Side-chain swaps in a minibinder against a DnaA C-terminal domain-containing protein

The starting design was a 78-residue minibinder that laid two helices against a chromosomal replication initiator DnaA C-terminal domain-containing protein from Aquimarina. The target sequence may represent just one domain of that protein.

Target: MEKIAGKEYSDLQQSIDKLIGKFGMQKAINIIRQLSGTIKVRKNKTQRLKLITVFVISEAFKIFEVEHKEVNGKITKEYKEARMASYHLINQYTRLSYNEIGKYFDQGKFGAYYHIKNCKEILSIPQFNKPFVGRYETLEENLIQFIAQIN

Starting binder: NNDDGTGLTLGEQVNNTMSRPRKIAEDYLAETKRDFAEAVATGSPEEIAAALKDLKIAISLLRNVLEAIALIEARSAQ

Nothing here was measured: the structures were computed, and the effect of each swap was inferred from how the modelled interface was rated.

The binder's first helix began at the target's loop around H68, where binder L10 and V14 also met target Y79. It then ran over target F61, Y104 and V54 to reach L51 and Q47. The second helix came back alongside, setting binder L61 on a hydrophobic patch and binder N64 against target S58 and K62, and ended with binder R75 and S76 hydrogen bonding to the backbone in and near the same loop. Each candidate carried one swap in the binder and was compared with the reference, meaning the best design up to that point.

1. The binder with V14T was predicted to be a much weaker hit than the reference. In the first helix, valine had sat among target F61, V66, H68 and Y79. Threonine has nearly the same shape but puts a hydroxyl in place of a methyl, which probably suited these largely nonpolar surroundings poorly. The candidate could not be placed on the target with confidence, so there were no new contacts to interpret.

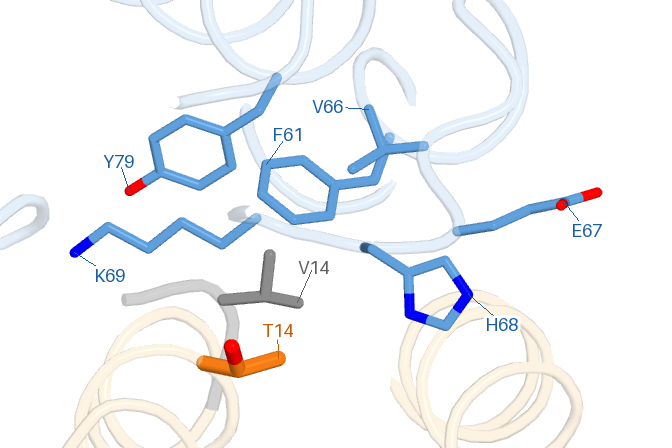
Binder swap V14T with the old side chain in gray, the new one in orange, and target residues including F61, V66, H68 and Y79 in blue. Dashes in these pictures mark polar contacts in a single prediction; some don't hold up in repeat predictions, and the text doesn't count them.

2. L10Y took predicted binding down. The leucine, near the start of the first helix, had lain against target H68, E70, I75, T76 and Y79, with a backbone hydrogen bond to E70. Tyrosine kept those neighbours and added hydrogen bonds to target T76 and the E67 backbone. However, the E70 bond disappeared, as did the backbone bond from binder G11 to target H68, and binder V14 lost touch with target F61 and V66. The larger ring seemed to gain its contacts at the expense of the close fit around it.

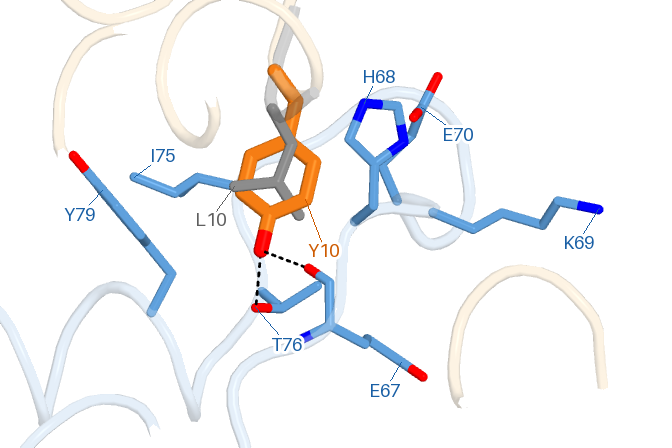
Binder swap L10Y beside target E67, H68, E70, I75, T76 and Y79.

3. With D3Y, binding was expected to be reduced. The aspartate, in the binder's N-terminal loop, had only grazed target I75, and tyrosine found no lasting partner. Binder V14 also lost its contact with target V66, but these small changes did not really explain the drop.

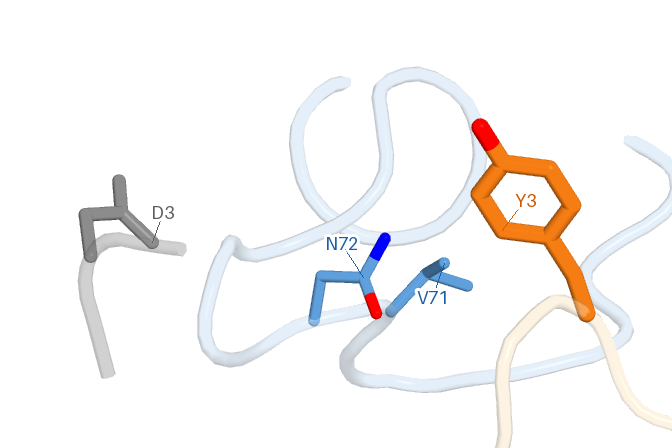
Binder swap D3Y, with the old binder laid onto the new pose and target V71 and N72 shown.

4. R63E outperformed the reference by a wide margin in the prediction. Neither arginine nor glutamate at this second-helix position made a stable contact with the target. Elsewhere, binder E73 gained a hydrogen bond to target H68, while binder V14 lost target V66. The charge reversal may have suited the lysine-rich target, or settled the binder's own helices, but the contacts did not establish a cause. R63E was carried forward as the new reference.

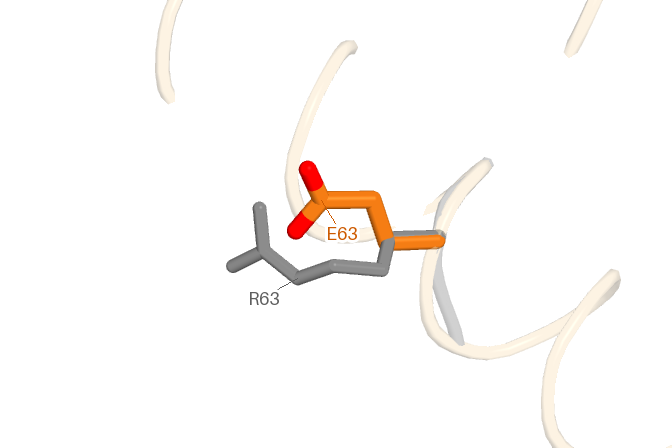
Binder swap R63E, with no target residue near enough to be drawn.

5. The N64T variant was predicted to bind far less strongly than the reference. From the middle of the second helix, asparagine had hydrogen bonded to target S58, E59 and K62. Threonine made none of these bonds and simply leaned on target F55. An amide can donate and accept hydrogen bonds some way out from the backbone, and the shorter, branched side chain apparently could not stand in for it.

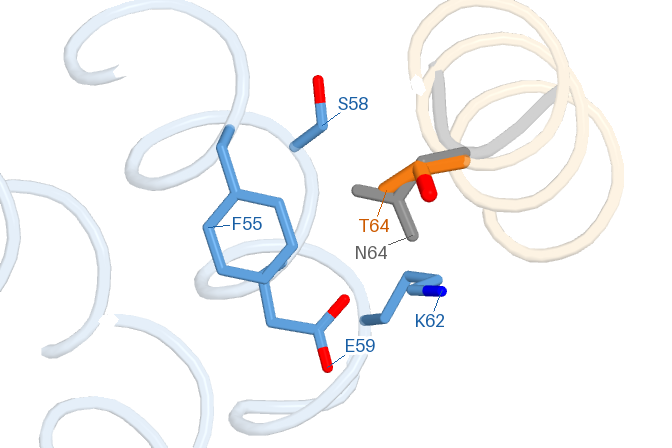
Binder swap N64T near target F55, S58, E59 and K62, with the old binder laid onto the new pose.

6. For Q13E, the computed change in binding was a large decrease. In the reference, this first-helix glutamine had rested on target Y79 and hydrogen bonded to it. Glutamate preserves the shape but loses the amide donor and adds a charge that is costly to shield from water. Either might have mattered, though no reliable pose emerged to show which.

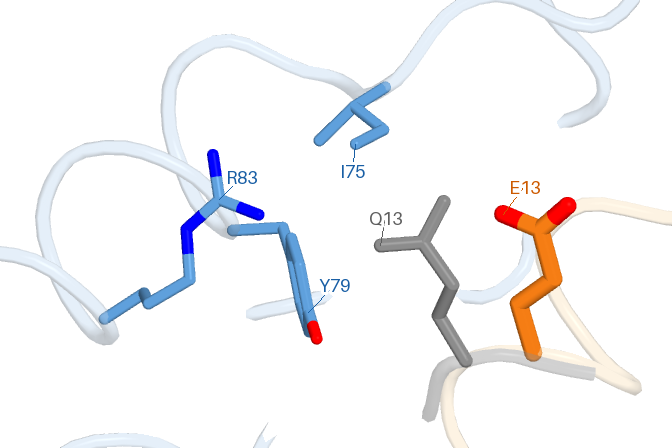
Binder swap Q13E beside target I75, Y79 and R83.

7. V14L gave a much weaker predicted hit. In the current reference, valine touched target H68 and Y79; leucine touched F61, V66 and Y79, and the binder shifted on the target. New hydrogen bonds formed from binder T17 to target Y79 and from binder K53 to the target Q149 backbone, but the backbone bonds from binder L10 to target E70 and from binder G11 to target H68 were lost. Taken with the threonine result, this suggested that the site needed valine's size as well as its nonpolar character.

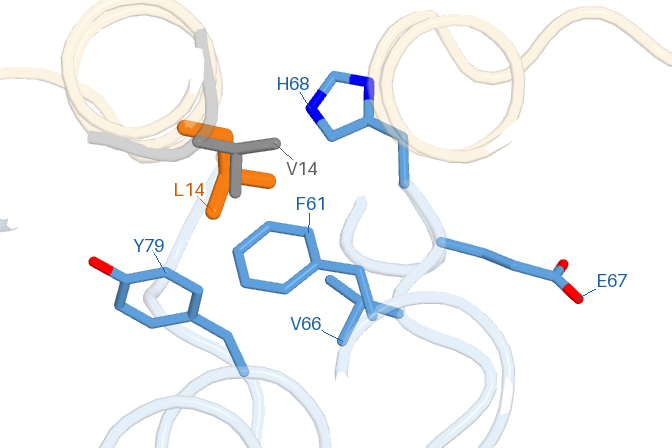
Binder swap V14L among target F61, V66, H68 and Y79.

8. S76N sent modelled binding sharply down. At the end of the second helix, serine had touched target H68 and hydrogen bonded to its backbone. Asparagine kept both interactions and also reached the target K69 backbone, while binder N15 and T17 gained bonds to target H68 and Y79, respectively. Against that, binder E73 lost its bond to target H68 and binder L71 came off target K62. The larger side chain may have disturbed the seating of the helix end, although the contacts hardly accounted for so large a fall.

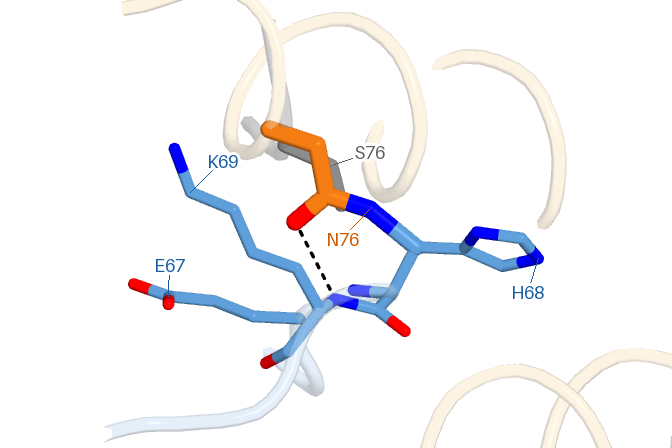
Binder swap S76N next to target E67, H68 and K69.

9. With G11K, predicted binding was enhanced. Glycine had made a backbone-to-backbone hydrogen bond with target H68, and lysine packed against that histidine instead. Farther along the first helix, binder E31 regained a salt bridge to target K43 that had been present at the start. Lysine offers a long aliphatic stem for packing and favors a helix more than glycine does, and either property could have helped. G11K joined R63E in the reference.

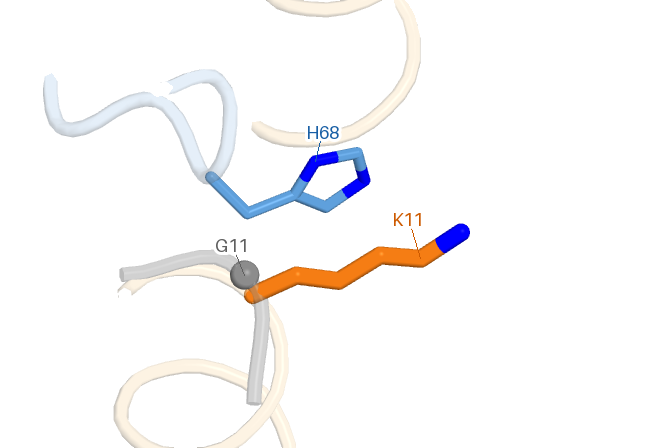
Binder swap G11K against target H68.

10. T6K performed like the reference in the prediction. Threonine in the N-terminal loop had touched target D106, whereas lysine held no consistent contact, despite its complementary charge. Binder N2 also left target I75. These loop contacts appeared to contribute little, and the swap was not kept.

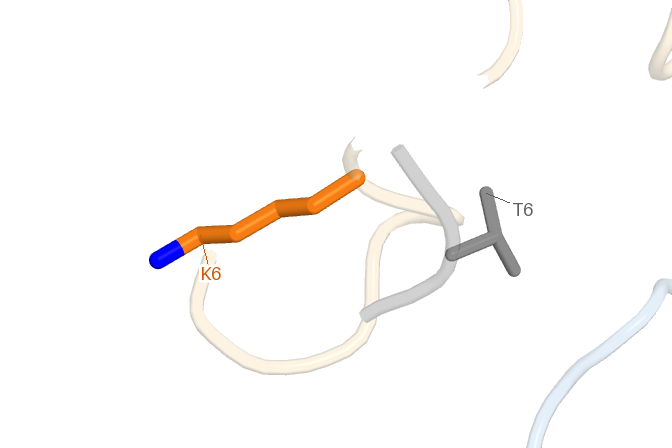
Binder swap T6K, with the old binder laid onto the new pose and no target residue close enough to show.

11. The Y28Q variant was expected to bind much less strongly. Late in the first helix, tyrosine had covered target Q47 and L51, and glutamine still touched both. Binder R20 even gained a bond to the target Y104 backbone, and binder I24 reached target K50, although binder N2 left target I75. The likeliest reading was that a flexible, polar amide covered the leucine less well than a broad aromatic ring, even with the same partners.

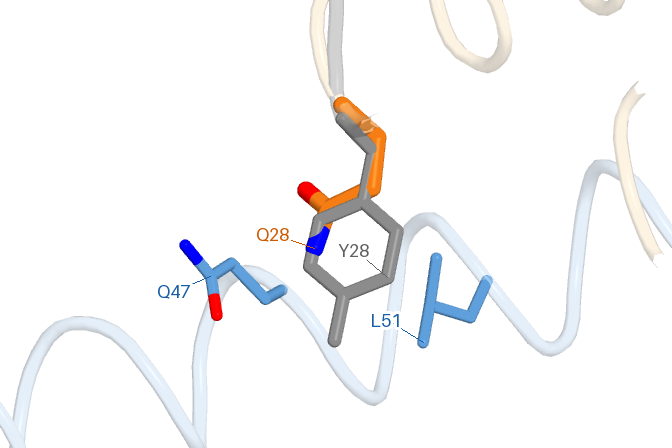
Binder swap Y28Q beside target Q47 and L51.

12. For N64Q, the modelled change in binding was a decrease. Glutamine kept asparagine's bond to target S58 but lost those to E59 and K62, turning instead to pack on target F55 and bond to its backbone. The amide was still there, but the extra methylene seemed to put it out of register. This fitted the steeper fall with threonine, which had kept none of the original bonds.

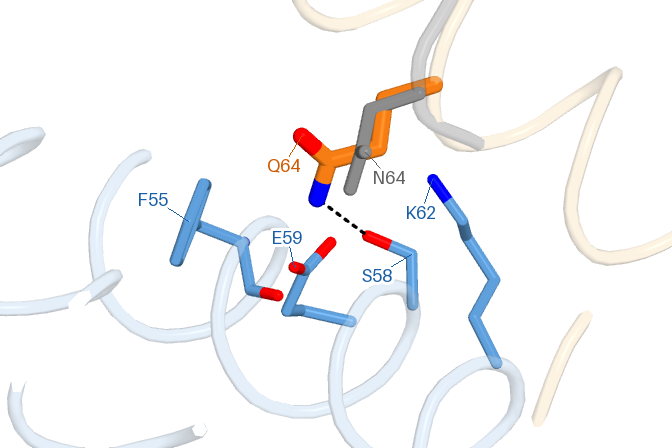
Binder swap N64Q near target F55, S58, E59 and K62.

13. K11R came out as a comparable predicted hit to the reference. Arginine lay against target H68 as lysine had, and added a hydrogen bond to it without any evident benefit. Both long, basic, helix-friendly side chains seemed to serve equally well, and lysine stayed.

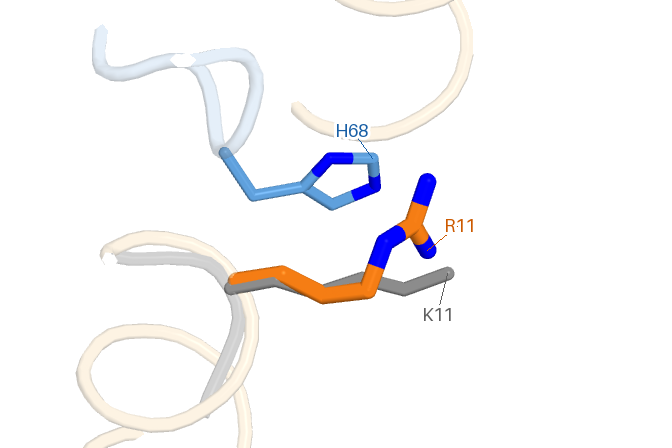
Binder swap K11R against target H68.

14. L8Q left computed binding flat. Just ahead of the first helix, leucine had packed against target D106, and glutamine hydrogen bonded to it instead. Meanwhile, binder N16 lost its own bond to target D106, binder T17 lost one to the target Y104 backbone, and the salt bridge from binder E31 to target K43 went. The gain and losses may have balanced, or all may have been minor. The reference kept its leucine.

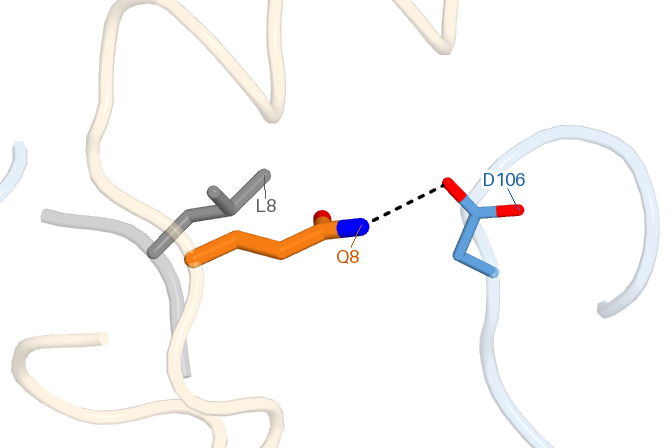
Binder swap L8Q beside target D106.

15. With V14M, binding was predicted to be greatly reduced. Methionine retained valine's contacts with target H68 and Y79 and added V66, and binder K53 again found the target Q149 backbone. But binder L10 lost its backbone bond to target E70, as it had with leucine at position 14, and binder N2 and L8 came off the target. Even a flexible nonpolar side chain was apparently too long here, reinforcing the inference that both size and polarity were tightly constrained.

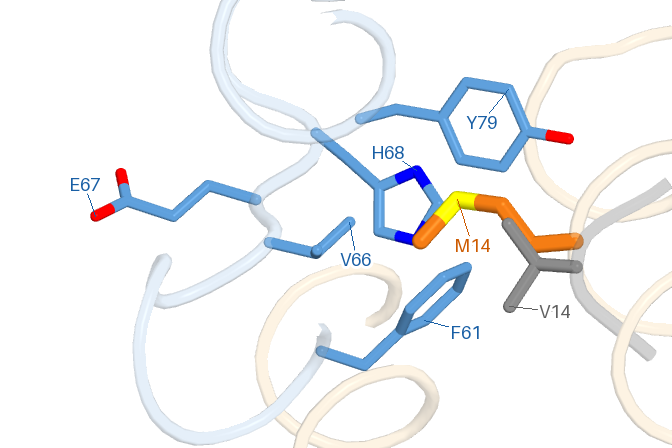
Binder swap V14M among target F61, V66, H68 and Y79.

16. L61W underperformed the reference badly in the prediction. From the second helix, leucine had nestled against target L51, V54, F55 and F146, while tryptophan merely brushed the two phenylalanines. One turn away, binder N64 lost its bonds to target S58 and E59. New contacts from binder R20 and I24 to target Y104 and K50 did not make up for this. The indole was probably too bulky to settle into the patch and held this stretch of helix away.

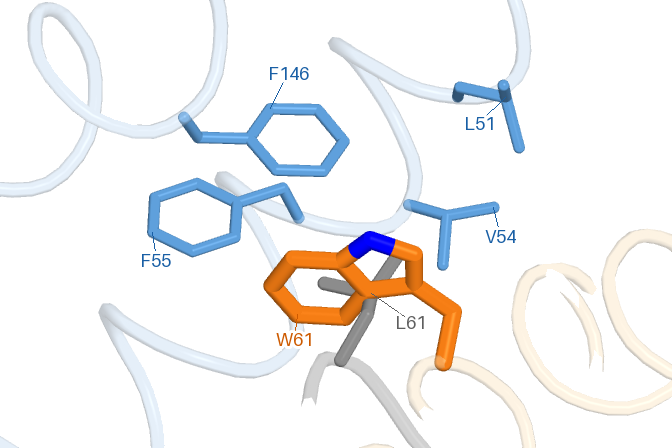
Binder swap L61W by target L51, V54, F55 and F146.

17. The P21A variant was predicted to bind more strongly than the reference. In the middle of the first helix, proline had touched target V54, I57 and Y104, and alanine kept only V54. However, binder T17 now reached target I57 and binder R20 bonded to the target Y104 backbone, while the contacts from binder N2 to target I75 and from binder E31 to target K43 lapsed. Proline lacks the backbone NH that a regular helix needs, so alanine plausibly relieved a distortion and let its neighbours sit better. P21A was kept.

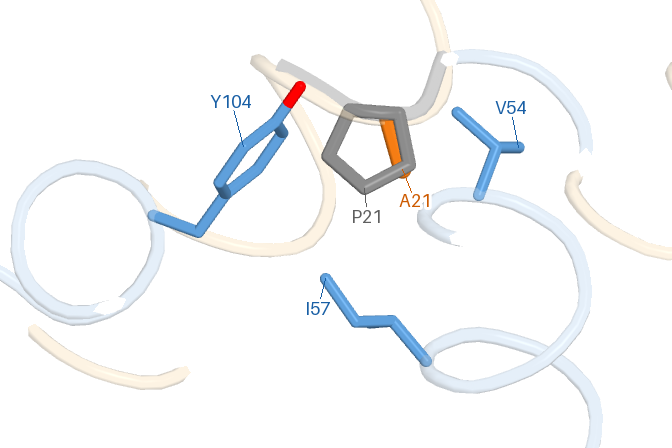
Binder swap P21A near target V54, I57 and Y104.

The best design overall was G11K+P21A+R63E. It had a confidently modelled interface and was predicted to bind far better than the starting design.

Final binder: NNDDGTGLTLKEQVNNTMSRARKIAEDYLAETKRDFAEAVATGSPEEIAAALKDLKIAISLLENVLEAIALIEARSAQ

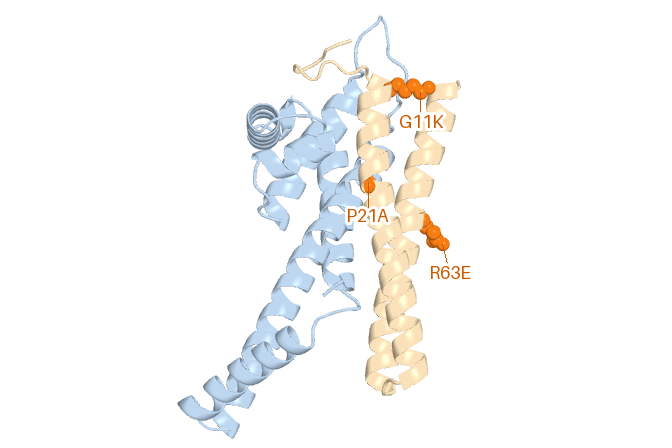
The whole final complex, with the target in pale blue, the binder in pale orange and the side chains changed from the start as orange spheres.

Against this target, the predictions favored closely sized nonpolar side chains at the main packing sites: leucine at binder position 10 and valine at 14, between the target's H68 loop and Y79, and leucine at 61, on the patch formed by target L51, V54, F55 and F146. They also favored the aromatic binder Y28 over target L51. The polar sites were just as particular, preferring neutral binder Q13 at target Y79, binder N64 among target S58, E59 and K62, and the small binder S76 at the target H68 backbone.

The modelled gains came from lysine at binder position 11 (arginine did as well), alanine in place of proline at 21, and glutamate at 63, away from direct contact. Binder loop positions 6 and 8 tolerated the swaps tried, though tyrosine at 3 was disfavored. Above all, the predictions argued against extra bulk at binder positions 10, 14, 61 and 76, more polar residues at 14 or 28, a negative charge at 13, and a change of reach at 64. An added hydrogen bond was no guarantee of stronger predicted binding, especially when it came at the cost of the existing fit around the target's H68 loop.